A valine on a strand of Terrelysin marks the middle of this binding site, a hydrophobic spot among charged and aromatic neighbours. The binder is a helical miniprotein of 75 residues.

Target sequence: MDSATMDKYNSQWVQFHIRDHLDKGEISVRHTVIEGPPNSGDFHDPDSNRTMTEDDVDELRIPSYGVGEICARGRRGSEGRLDLFHGEDKICELHWDNRQGNWVNLVEVLDENNKYRVEHGGWSPEAGPLGHVYVDVMAHQSEQQKK

Starting binder: DEARLRERFRQEFLRFAFARGREAGLSEQEAFDYAERHQEAARERVRRAGLDFLELYERFASNPEAFYRLYLRLR

Co-folded model of the target and the binder:
């Protein structure tokens, strides 16, 4: 099942593309949560369309110059959060709100660590799916230059 | 455990494609864009050809360049 097919069956979705610009180690995902009551959305594998648990998402490891994919959807959309780590250093928290009926969709980066720079690309802030959201994780300039 | 192997394969493909973009002079941002476009095209070609991901993984794990060449032949 591809992204176009998923769009057809679910009107409120997000696909994060976590781009690892770090030249060593890997980015890991921890503390993944879909917020709200049961049936508030779920995660899925973009290749097989298999439903993924929060624990499955927490197993994601993104090597240097790799890309992690985190796909969430629901008939009523989803709201959730997760943490990005580099070794034992927390990079940030990602939070999204793409629930049906929202006036404005939301993606935000919280708890940022000054060892890293996190940039996120555009999404539609209006009604509809958040779509593809590109999150670039880089070392803070001074750390990167020392290597 | 098939999902873990598929994920490892995907990451190695992306890193190989990223490196090719960088060798061609693309910025890091452009190289990620390049790599992800190729990943999506490869997903479609693999699906259309009916290839076995585990078979491809075995070939890729021993020689990433050979897998990239195979991807081009699936056109």
């Amino acid at each position: 099942m591809d992204s176009a097919t998923m769009d057809k069956y679910n009107s409120q979705w997000v696909q994060f593309h976590i781009r690892d610009h770090l030249d060593k180690g890997e980015i890991s995902v921890r503390h993944t949560v879909i917020e709200g009551p049961p049936n508030s959305g779920d995660f899925h594998d973009p290749d097989s369309n298999r439903t993924m648990t929060e624990d499955d998402v927490d197993e994601l490891r993104i090597p240097s110059y790799g890309v992690g994919e985190i796909c969430a959807r629901g008939r009523r959309g989803s709201e959730g959060r997760l943490d990005l780590f580099h070794g034992e250093d927390k990079i940030c928290e990602l939070h999204w709100d793409n629930r049906q009926g929202n006036w404005v969709n939301l993606v935000e980066v919280l708890d940022e660590n000054n060892k890293y720079r996190v940039e996120h690309g555009g999404w539609s802030p209006e009604a509809g799916p958040l779509g593809h959201v590109y999150v670039d994780v880089m070392a803070h300039q001074s750390e990167q230059q020392k290597k | 455990d098939e999902a873990r192997l598929r994920e490892r394969f995907r990451q190695e493909f992306l890193r190989f494609a990223f490196a090719r973009g960088r060798e061609a002079g693309l910025s890091e941002q452009e190289a990620f864009d390049y790599a992800e476009r190729h990943q999506e095209a490869a997903r479609e070609r693999v699906r259309r050809a009916g290839l076995d991901f585990l078979e491809l993984y075995e070939r890729f794990a021993s020689n990433p360049e050979a897998f990239y060449r195979l991807y081009l032949r699936l056109r």

The valine is target Val67. Around it lie the target's Pro63 and Tyr65, a polar group of His17, Arg19 and His21, and the acidic Asp45, Asp47 and Glu69. All structures and outcomes here come from computed predictions judged at the interface, not from measurements. Each trial edits the baseline, the best design so far, and its edits are kept only if they improve on it.

## Trial 1: Leu14Trp/Arg43Asn

Binder Leu14, in helix 1, rests on target Val67, while Arg43, in helix 2, forms salt bridges with target Asp47 and Glu69. What does Leu14Trp/Arg43Asn do?

Result: The variant is far less likely to bind, by the model, and has no reliable placement on the target. Crowding by tryptophan or the lost positive charge could be responsible.

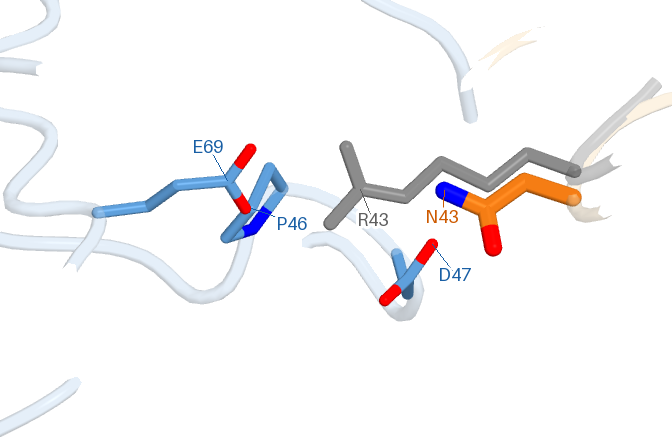
Arg43Asn overlaid on the baseline's pose near target Pro46, Asp47 and Glu69, with the old side chain gray, the new one orange and target residues blue. Each close-up shows one of several predicted models, with close polar atoms joined by dashes; the text counts only contacts that most of the models share.

## Trial 2: Leu14Lys/Phe18Ile

Along binder helix 1, Leu14 covers target Val67 and Phe18 lies against target Tyr65. How does Leu14Lys/Phe18Ile fare?

Result: It is far inferior by the score, and its binding position is uncertain. Lysine may bring charge into a hydrophobic contact just as the neighbouring aromatic ring disappears.

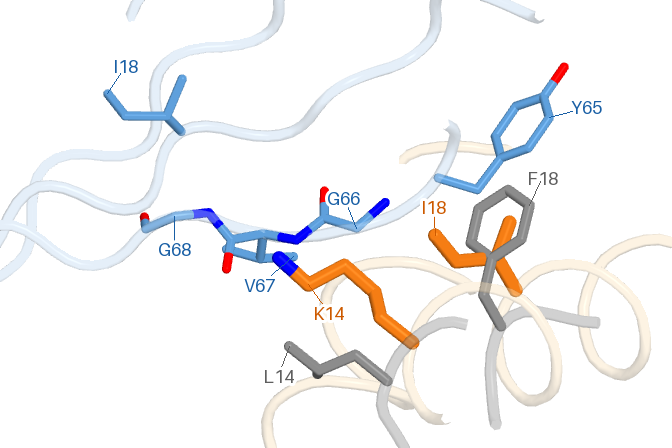
Leu14Lys/Phe18Ile overlaid on the baseline's pose, near target Tyr65 and Val67.

## Trial 3: Leu14Ala/Glu28Met/Gln39Phe

Binder Leu14 touches target Val67, and in helix 2, Glu28 and Gln39 hydrogen-bond to target His21 and Glu69, respectively. What follows from Leu14Ala/Glu28Met/Gln39Phe?

Result: By the model, binding is much less likely, and no trustworthy complex emerges. Alanine offers less surface, and the other new side chains cannot replace the hydrogen bonds, so any of the edits may contribute.

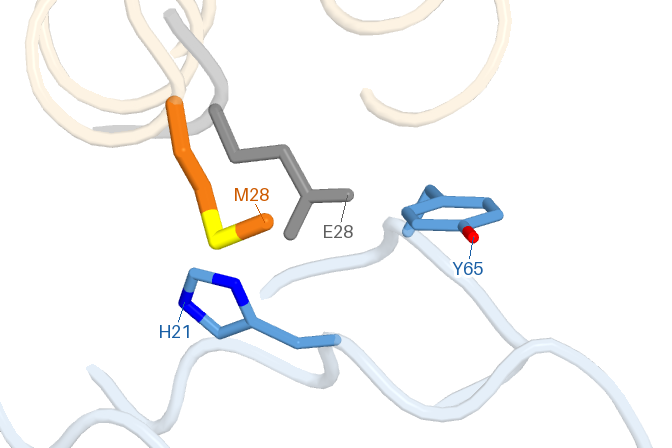
Glu28Met overlaid on the baseline's pose, beside target His21 and Tyr65.

## Trial 4: Arg15Val/Glu28Asn

Binder Arg15, in helix 1, lies across target Pro63 and Tyr65, and Glu28 bonds to target His21. What happens when Arg15Val/Glu28Asn shortens both?

Result: The design is far inferior by the score and cannot be placed with confidence. Perhaps the shorter side chains fail to reach their partners.

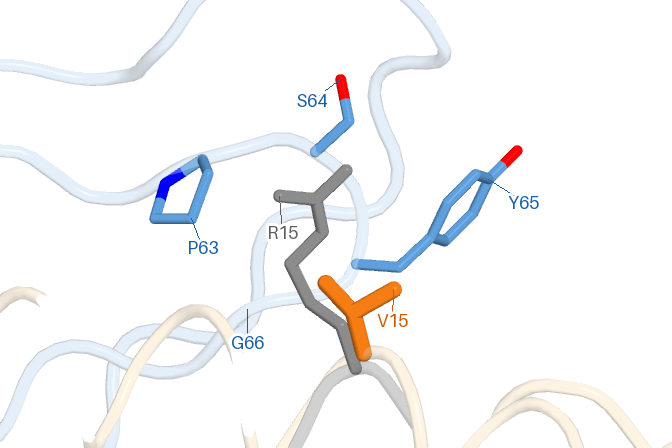
Arg15Val overlaid on the baseline's pose, near target Pro63, Ser64 and Tyr65.

## Trial 5: Glu7Asn

Binder Glu7, early in helix 1, only grazes target Leu60. What comes of Glu7Asn, which makes it shorter and neutral?

Result: The variant is more likely to bind, by the model, and becomes the baseline. Asn7 settles against target Leu60 and hydrogen-bonds to the backbone of target Arg61, which may help seat the helix. Binder Glu2, Arg4 and Arg10 gain salt bridges to target Arg50, Glu59 and Asp45, respectively, though Arg10 loses its bond to the backbone of target Val67.

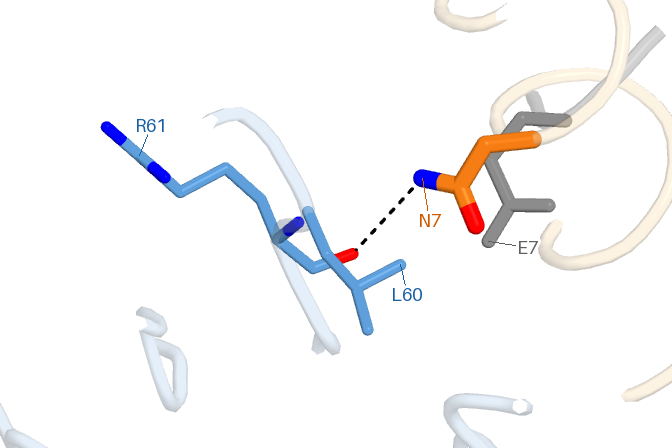
Glu7Asn with target Leu60 and Arg61.

## Trial 6: Asp33Pro

In binder helix 2, Asp33 forms a salt bridge with target Arg19. How does Asp33Pro compare?

Result: It is about level by the score and is not kept. Pro33 leans on target Arg19, while hydrogen bonds from binder Gln29 to target Asp136 and binder Glu36 to target His17 disappear. The contacts do not explain why these losses cost so little.

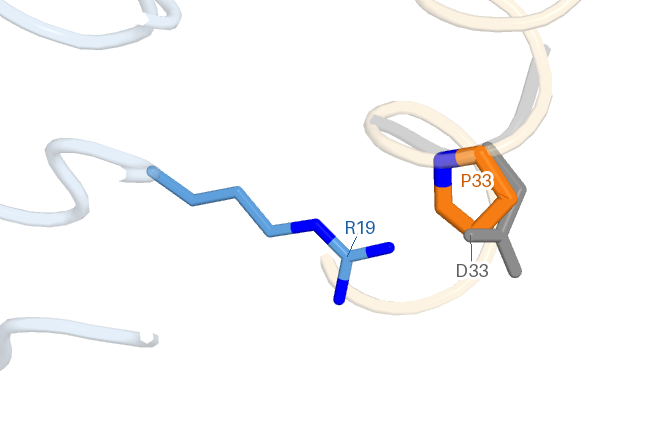
Asp33Pro beside target Arg19.

## Trial 7: Arg15Lys/Phe16Tyr/Ala31Ser

Binder Arg15 now touches target Pro63 and bonds to the backbone of target Ser64. Binder Phe16 and Ala31, in helices 1 and 2, make no lasting target contact. What does Arg15Lys/Phe16Tyr/Ala31Ser bring?

Result: This design is superior by the score, and all three edits carry forward. Lys15 keeps only the Pro63 contact, while Tyr16 and Ser31 still have no steady partner. Binder Arg47 gains hydrogen bonds to the backbone of target Pro46 and Asp47, binder Glu28 meets target Tyr65, and binder Arg4 loses its salt bridge. The benefit may be indirect, and no single edit can be credited.

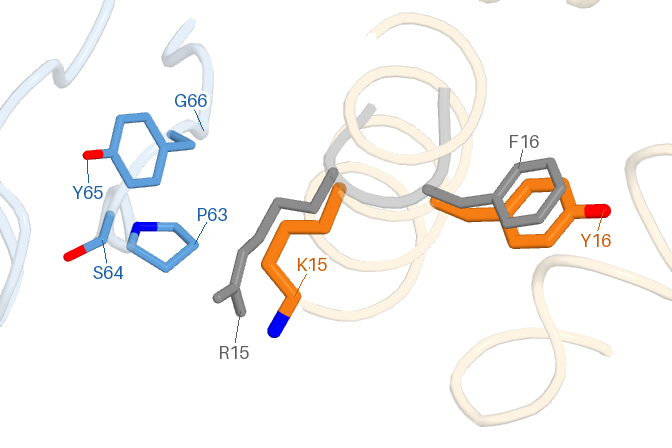
Arg15Lys/Phe16Tyr near target Pro63, Ser64 and Tyr65.

## Trial 8: Glu36Ile/Gln39Arg

Binder Glu36, in helix 2, hydrogen-bonds to target His17, pairs with target Arg19 and touches target Val67. It also sits near the like charge of target Glu69, to which binder Gln39 bonds. What is the effect of Glu36Ile/Gln39Arg?

Result: Binding becomes far less likely, by the model. Ile36 contacts target His17, Arg19, Val67 and Tyr134, and Arg39 bridges to target Asp47 and Glu69, but binder Arg47 loses its backbone bonds. The new contacts apparently cannot repay the polar ones lost.

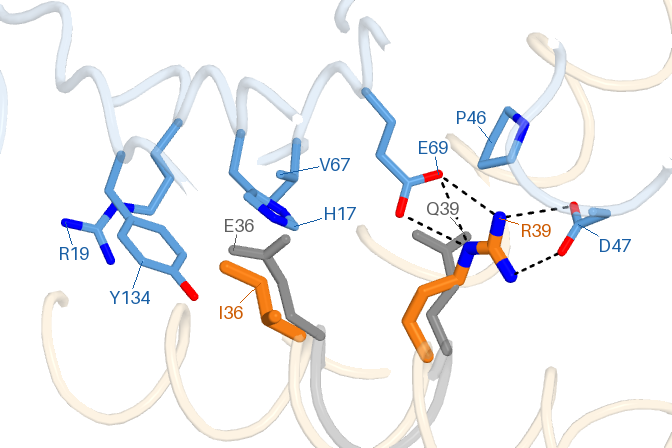
Glu36Ile/Gln39Arg among target His17, Arg19, Asp47, Val67 and Glu69.

## Trial 9: Phe32His

Binder Phe32, in helix 2, nestles among target Arg19, His21, Tyr65 and Val67. What happens when Phe32His exchanges one ring for another?

Result: The variant is far inferior by the score, with no dependable docking position. This single edit suggests that the patch needs a larger, less polar ring than histidine offers.

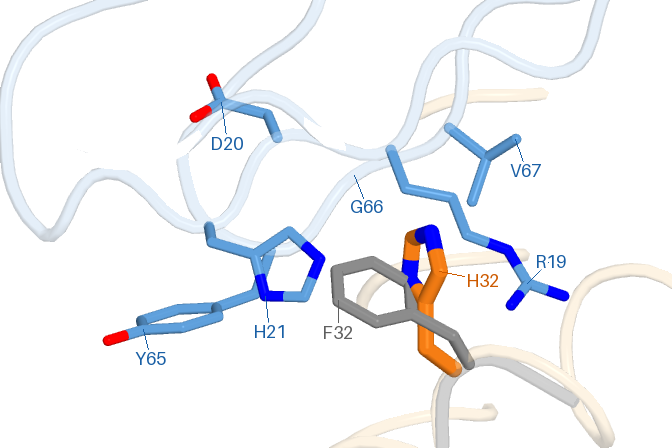
Phe32His overlaid on the baseline's pose, among target Arg19, His21, Tyr65 and Val67.

## Trial 10: Arg43Val

Binder Arg43 lies along target Pro46 and Asp47, bonds to the Pro46 backbone and pairs with target Asp47 and Glu69. Where does Arg43Val leave the design?

Result: It is much less likely to bind, by the model, and its placement is unreliable. A short, neutral valine presumably cannot engage the acidic patch.

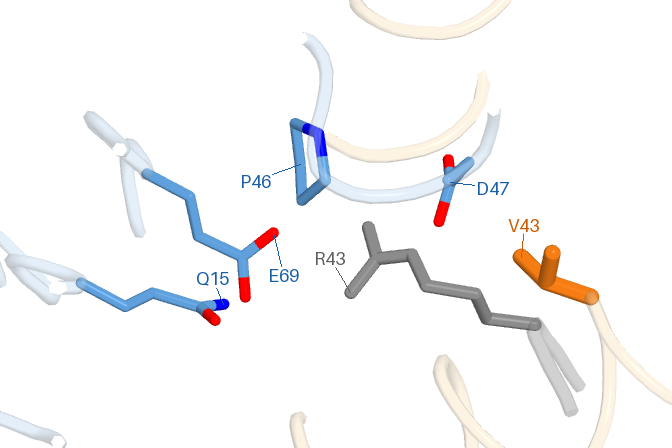
Arg43Val near target Pro46, Asp47 and Glu69.

## Trial 11: Arg6Lys/Ser62Asp

Binder Arg6, in helix 1, brushes target Asp45 and Met52, while Ser62, in a binder loop, has no regular target partner. How does Arg6Lys/Ser62Asp fare?

Result: The pair is superior by the score and joins the baseline. Lys6 forms a salt bridge with target Asp45, and Asp62 remains without a steady contact. The bridge is the likelier cause, although neither edit is tested alone.

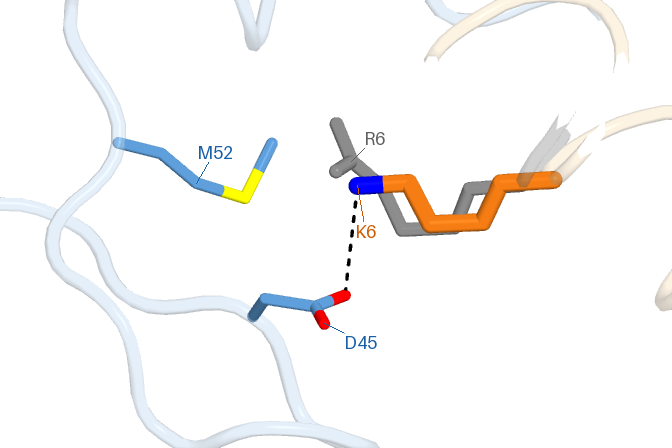
Arg6Lys with target Asp45 and Met52.

## Trial 12: Glu2Asp/Glu36Met/Phe53Leu

Binder Glu2, in helix 1, now has no stable contact, Glu36 engages target His17, Arg19 and Val67, and Phe53, in helix 3, rests on target Asp47. What does Glu2Asp/Glu36Met/Phe53Leu do?

Result: By the score, it is far inferior. Asp2 stays unengaged and Leu53 still meets Asp47. Met36 touches glutamate's partners and target Tyr134 without the hydrogen bond or salt bridge, and binder Arg47 loses its backbone bonds. These polar losses plausibly explain the drop.

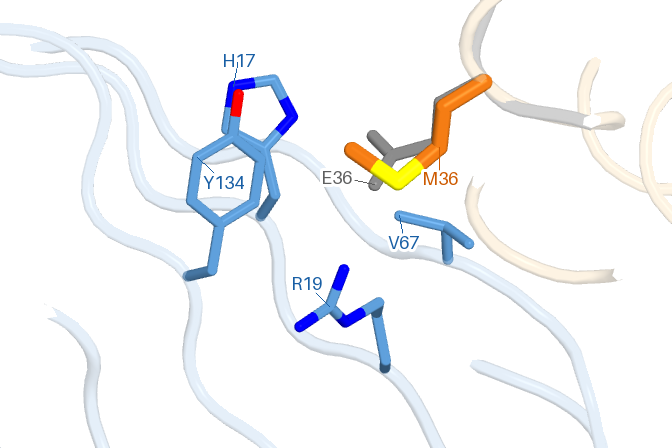
Glu36Met among target His17, Arg19, Val67 and Tyr134.

## Trial 13: Glu36Ile

Binder Glu36 holds target His17 and Arg19 while sitting near the negative target Glu69. What does Glu36Ile do alone?

Result: The design is less likely to bind, by the model. Ile36 fits against target His17, Arg19, Val67 and Tyr134, and binder Glu40 comes close to target Glu69, another pairing of like charges. Nonpolar contact seems a poor substitute for glutamate's bonds.

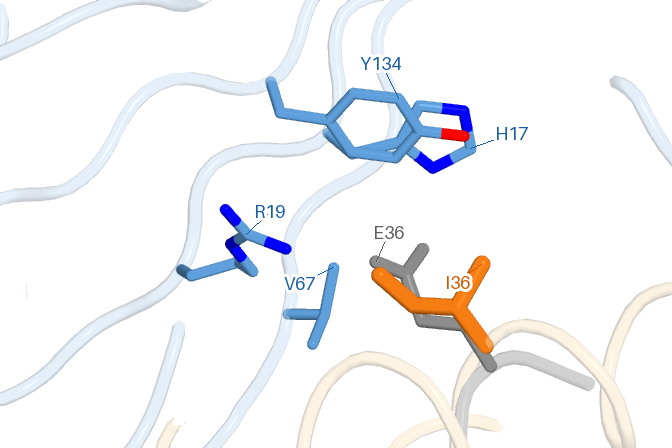
Glu36Ile with target His17, Arg19, Val67 and Tyr134.

## Trial 14: Gln29Asn/Arg43Tyr

Binder Gln29, in helix 2, skims target Arg19, His21 and Asp136, and Arg43 pairs with target Asp47 and Glu69. What follows from Gln29Asn/Arg43Tyr?

Result: This variant is far inferior by the score. Asn29 remains peripheral, and Tyr43 touches Asp47 without any salt bridge. Binder Lys6 gains a bridge to target Asp47, while binder Arg10 trades target Asp45 for Glu69. As with valine, the missing charge at position 43 is the probable problem.

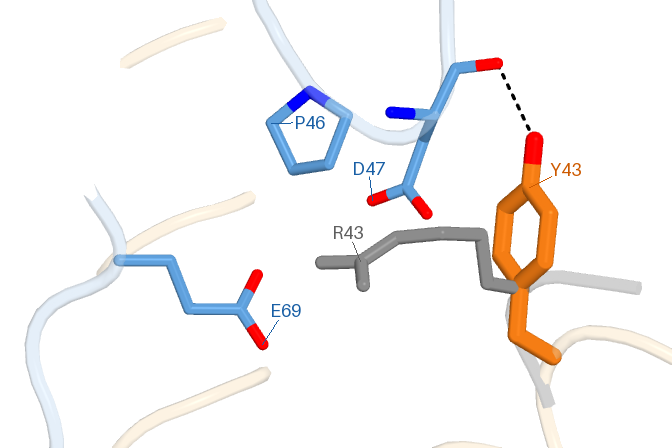
Arg43Tyr beside target Pro46, Asp47 and Glu69.

## Trial 15: Glu36Tyr

Binder Glu36 sits against target His17, Arg19 and Val67. How does Glu36Tyr compare, offering a ring and a hydroxyl?

Result: By the model, it is far less likely to bind, and no convincing arrangement is found. Tyrosine lacks the charge and may also be too bulky here.

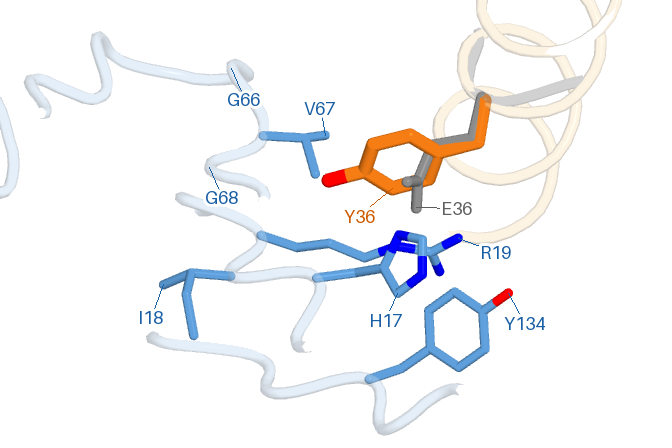
Glu36Tyr overlaid on the baseline's pose, near target His17, Arg19, Val67 and Tyr134.

## Trial 16: Arg10Lys/Arg47Lys/Phe53Tyr

Binder Arg10, in helix 1, bridges to target Asp45 and Asp47. Binder Arg47, in helix 2, bonds to that loop's backbone, and Phe53 touches target Asp47. What comes of Arg10Lys/Arg47Lys/Phe53Tyr?

Result: The combination is inferior by the score. Lys10 pairs with target Asp47 and Glu69, Tyr53 keeps its contact, and Lys47 loses the backbone bonds. Arginine's broad hydrogen-bonding tip may matter beyond its charge, though the edits are not separated.

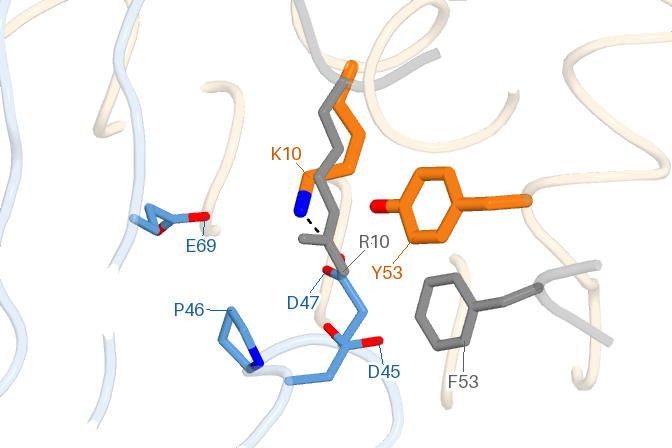
Arg10Lys/Phe53Tyr near target Asp45, Pro46, Asp47 and Glu69.

## Trial 17: Arg10Pro/Glu36Gln

Binder Arg10 pairs with target Asp45 and Asp47, and Glu36 with target Arg19. What is the effect of Arg10Pro/Glu36Gln?

Result: Binding is much less likely, by the model. Pro10 hardly reaches Asp47, and binder Asn7 loses its bond to target Arg61. Gln36 hydrogen-bonds to target His17 and Arg19 but forms no salt bridge. Either lost charge could contribute, as could proline disturbing helix 1.

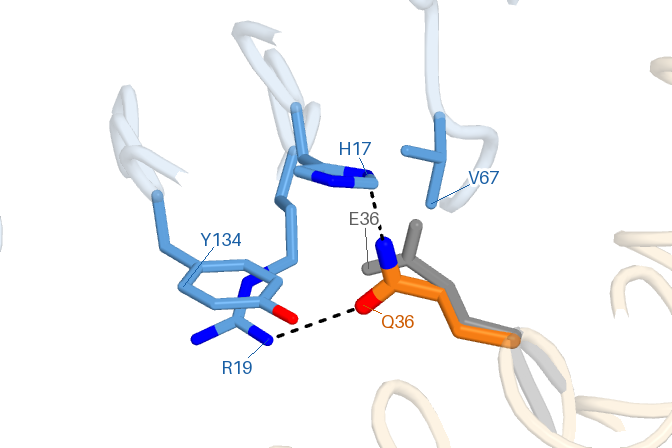
Glu36Gln among target His17, Arg19, Val67 and Tyr134.

## Trial 18: Glu28Thr

Binder Glu28 lies against target His21 and hydrogen-bonds to it. How does Glu28Thr fare?

Result: It is inferior by the score. Thr28 makes only glancing contact with target His21 and Tyr65, and is probably too short to keep the bond.

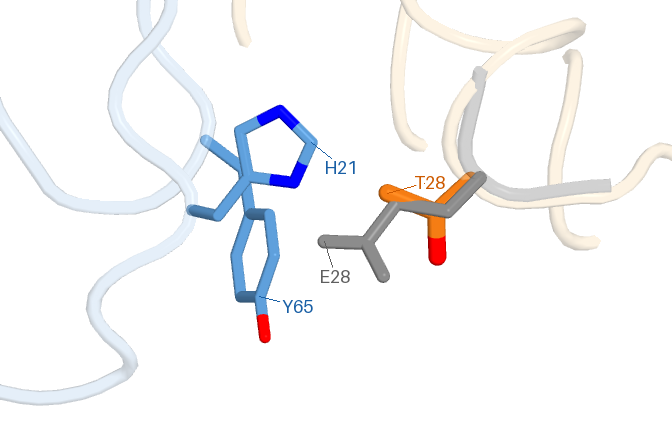
Glu28Thr beside target His21 and Tyr65.

## Trial 19: Phe18Ile

Binder Phe18 rests on target Tyr65. What does Phe18Ile do by itself?

Result: The variant is far less likely to bind, by the model. Ile18 scarcely reaches Tyr65, suggesting that contact between the rings matters and that its loss may also have hurt in trial 2.

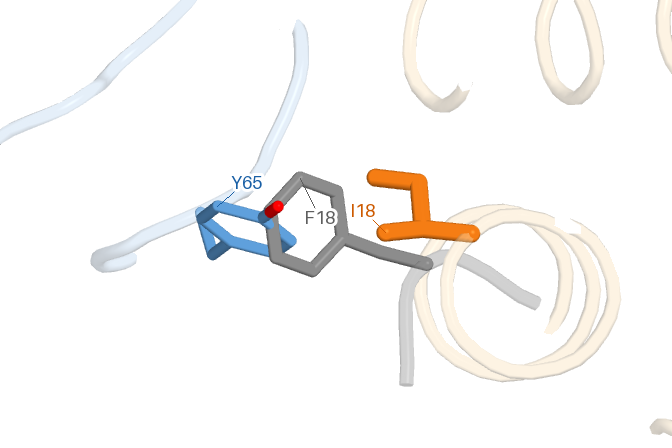
Phe18Ile beside target Tyr65.

## The final design

The best design carries Arg6Lys/Glu7Asn/Arg15Lys/Phe16Tyr/Ala31Ser/Ser62Asp, from trials 5, 7 and 11. It is far superior to the start by the score, and its interface is predicted with confidence.

Final binder: DEARLKNRFRQEFLKYAFARGREAGLSEQESFDYAERHQEAARERVRRAGLDFLELYERFADNPEAFYRLYLRLR

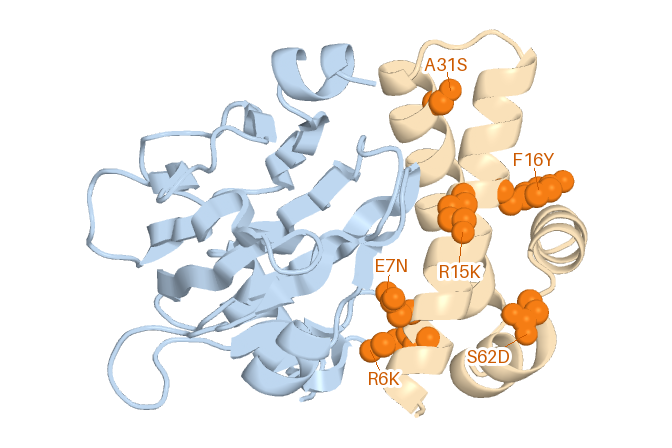
The final complex, with the target pale blue, the binder pale orange and side chains that differ from the start as orange spheres.

The predictions favor a hydrophobic centre over target Tyr65 and Val67. Single edits support phenylalanine at binder positions 18 and 32, while the case for Leu14 rests on combined edits. Beside this centre, they favor binder Glu36 facing target His17 and Arg19, and binder Glu28 reaching target His21.

Toward the target's Asp45, Asp47 and Glu69, the predictions favor long, positive side chains, most clearly binder Arg43, with Lys6, Arg10 and Arg47 supported by combined edits. Binder Asn7 adds a hydrogen bond to the target backbone, while position 33 tolerates even proline. The changes to avoid, by the model, are shrinking the central rings or making them polar, removing the charge at position 43, shortening Glu28, and trading the polar bonds of Glu36 for hydrophobic bulk.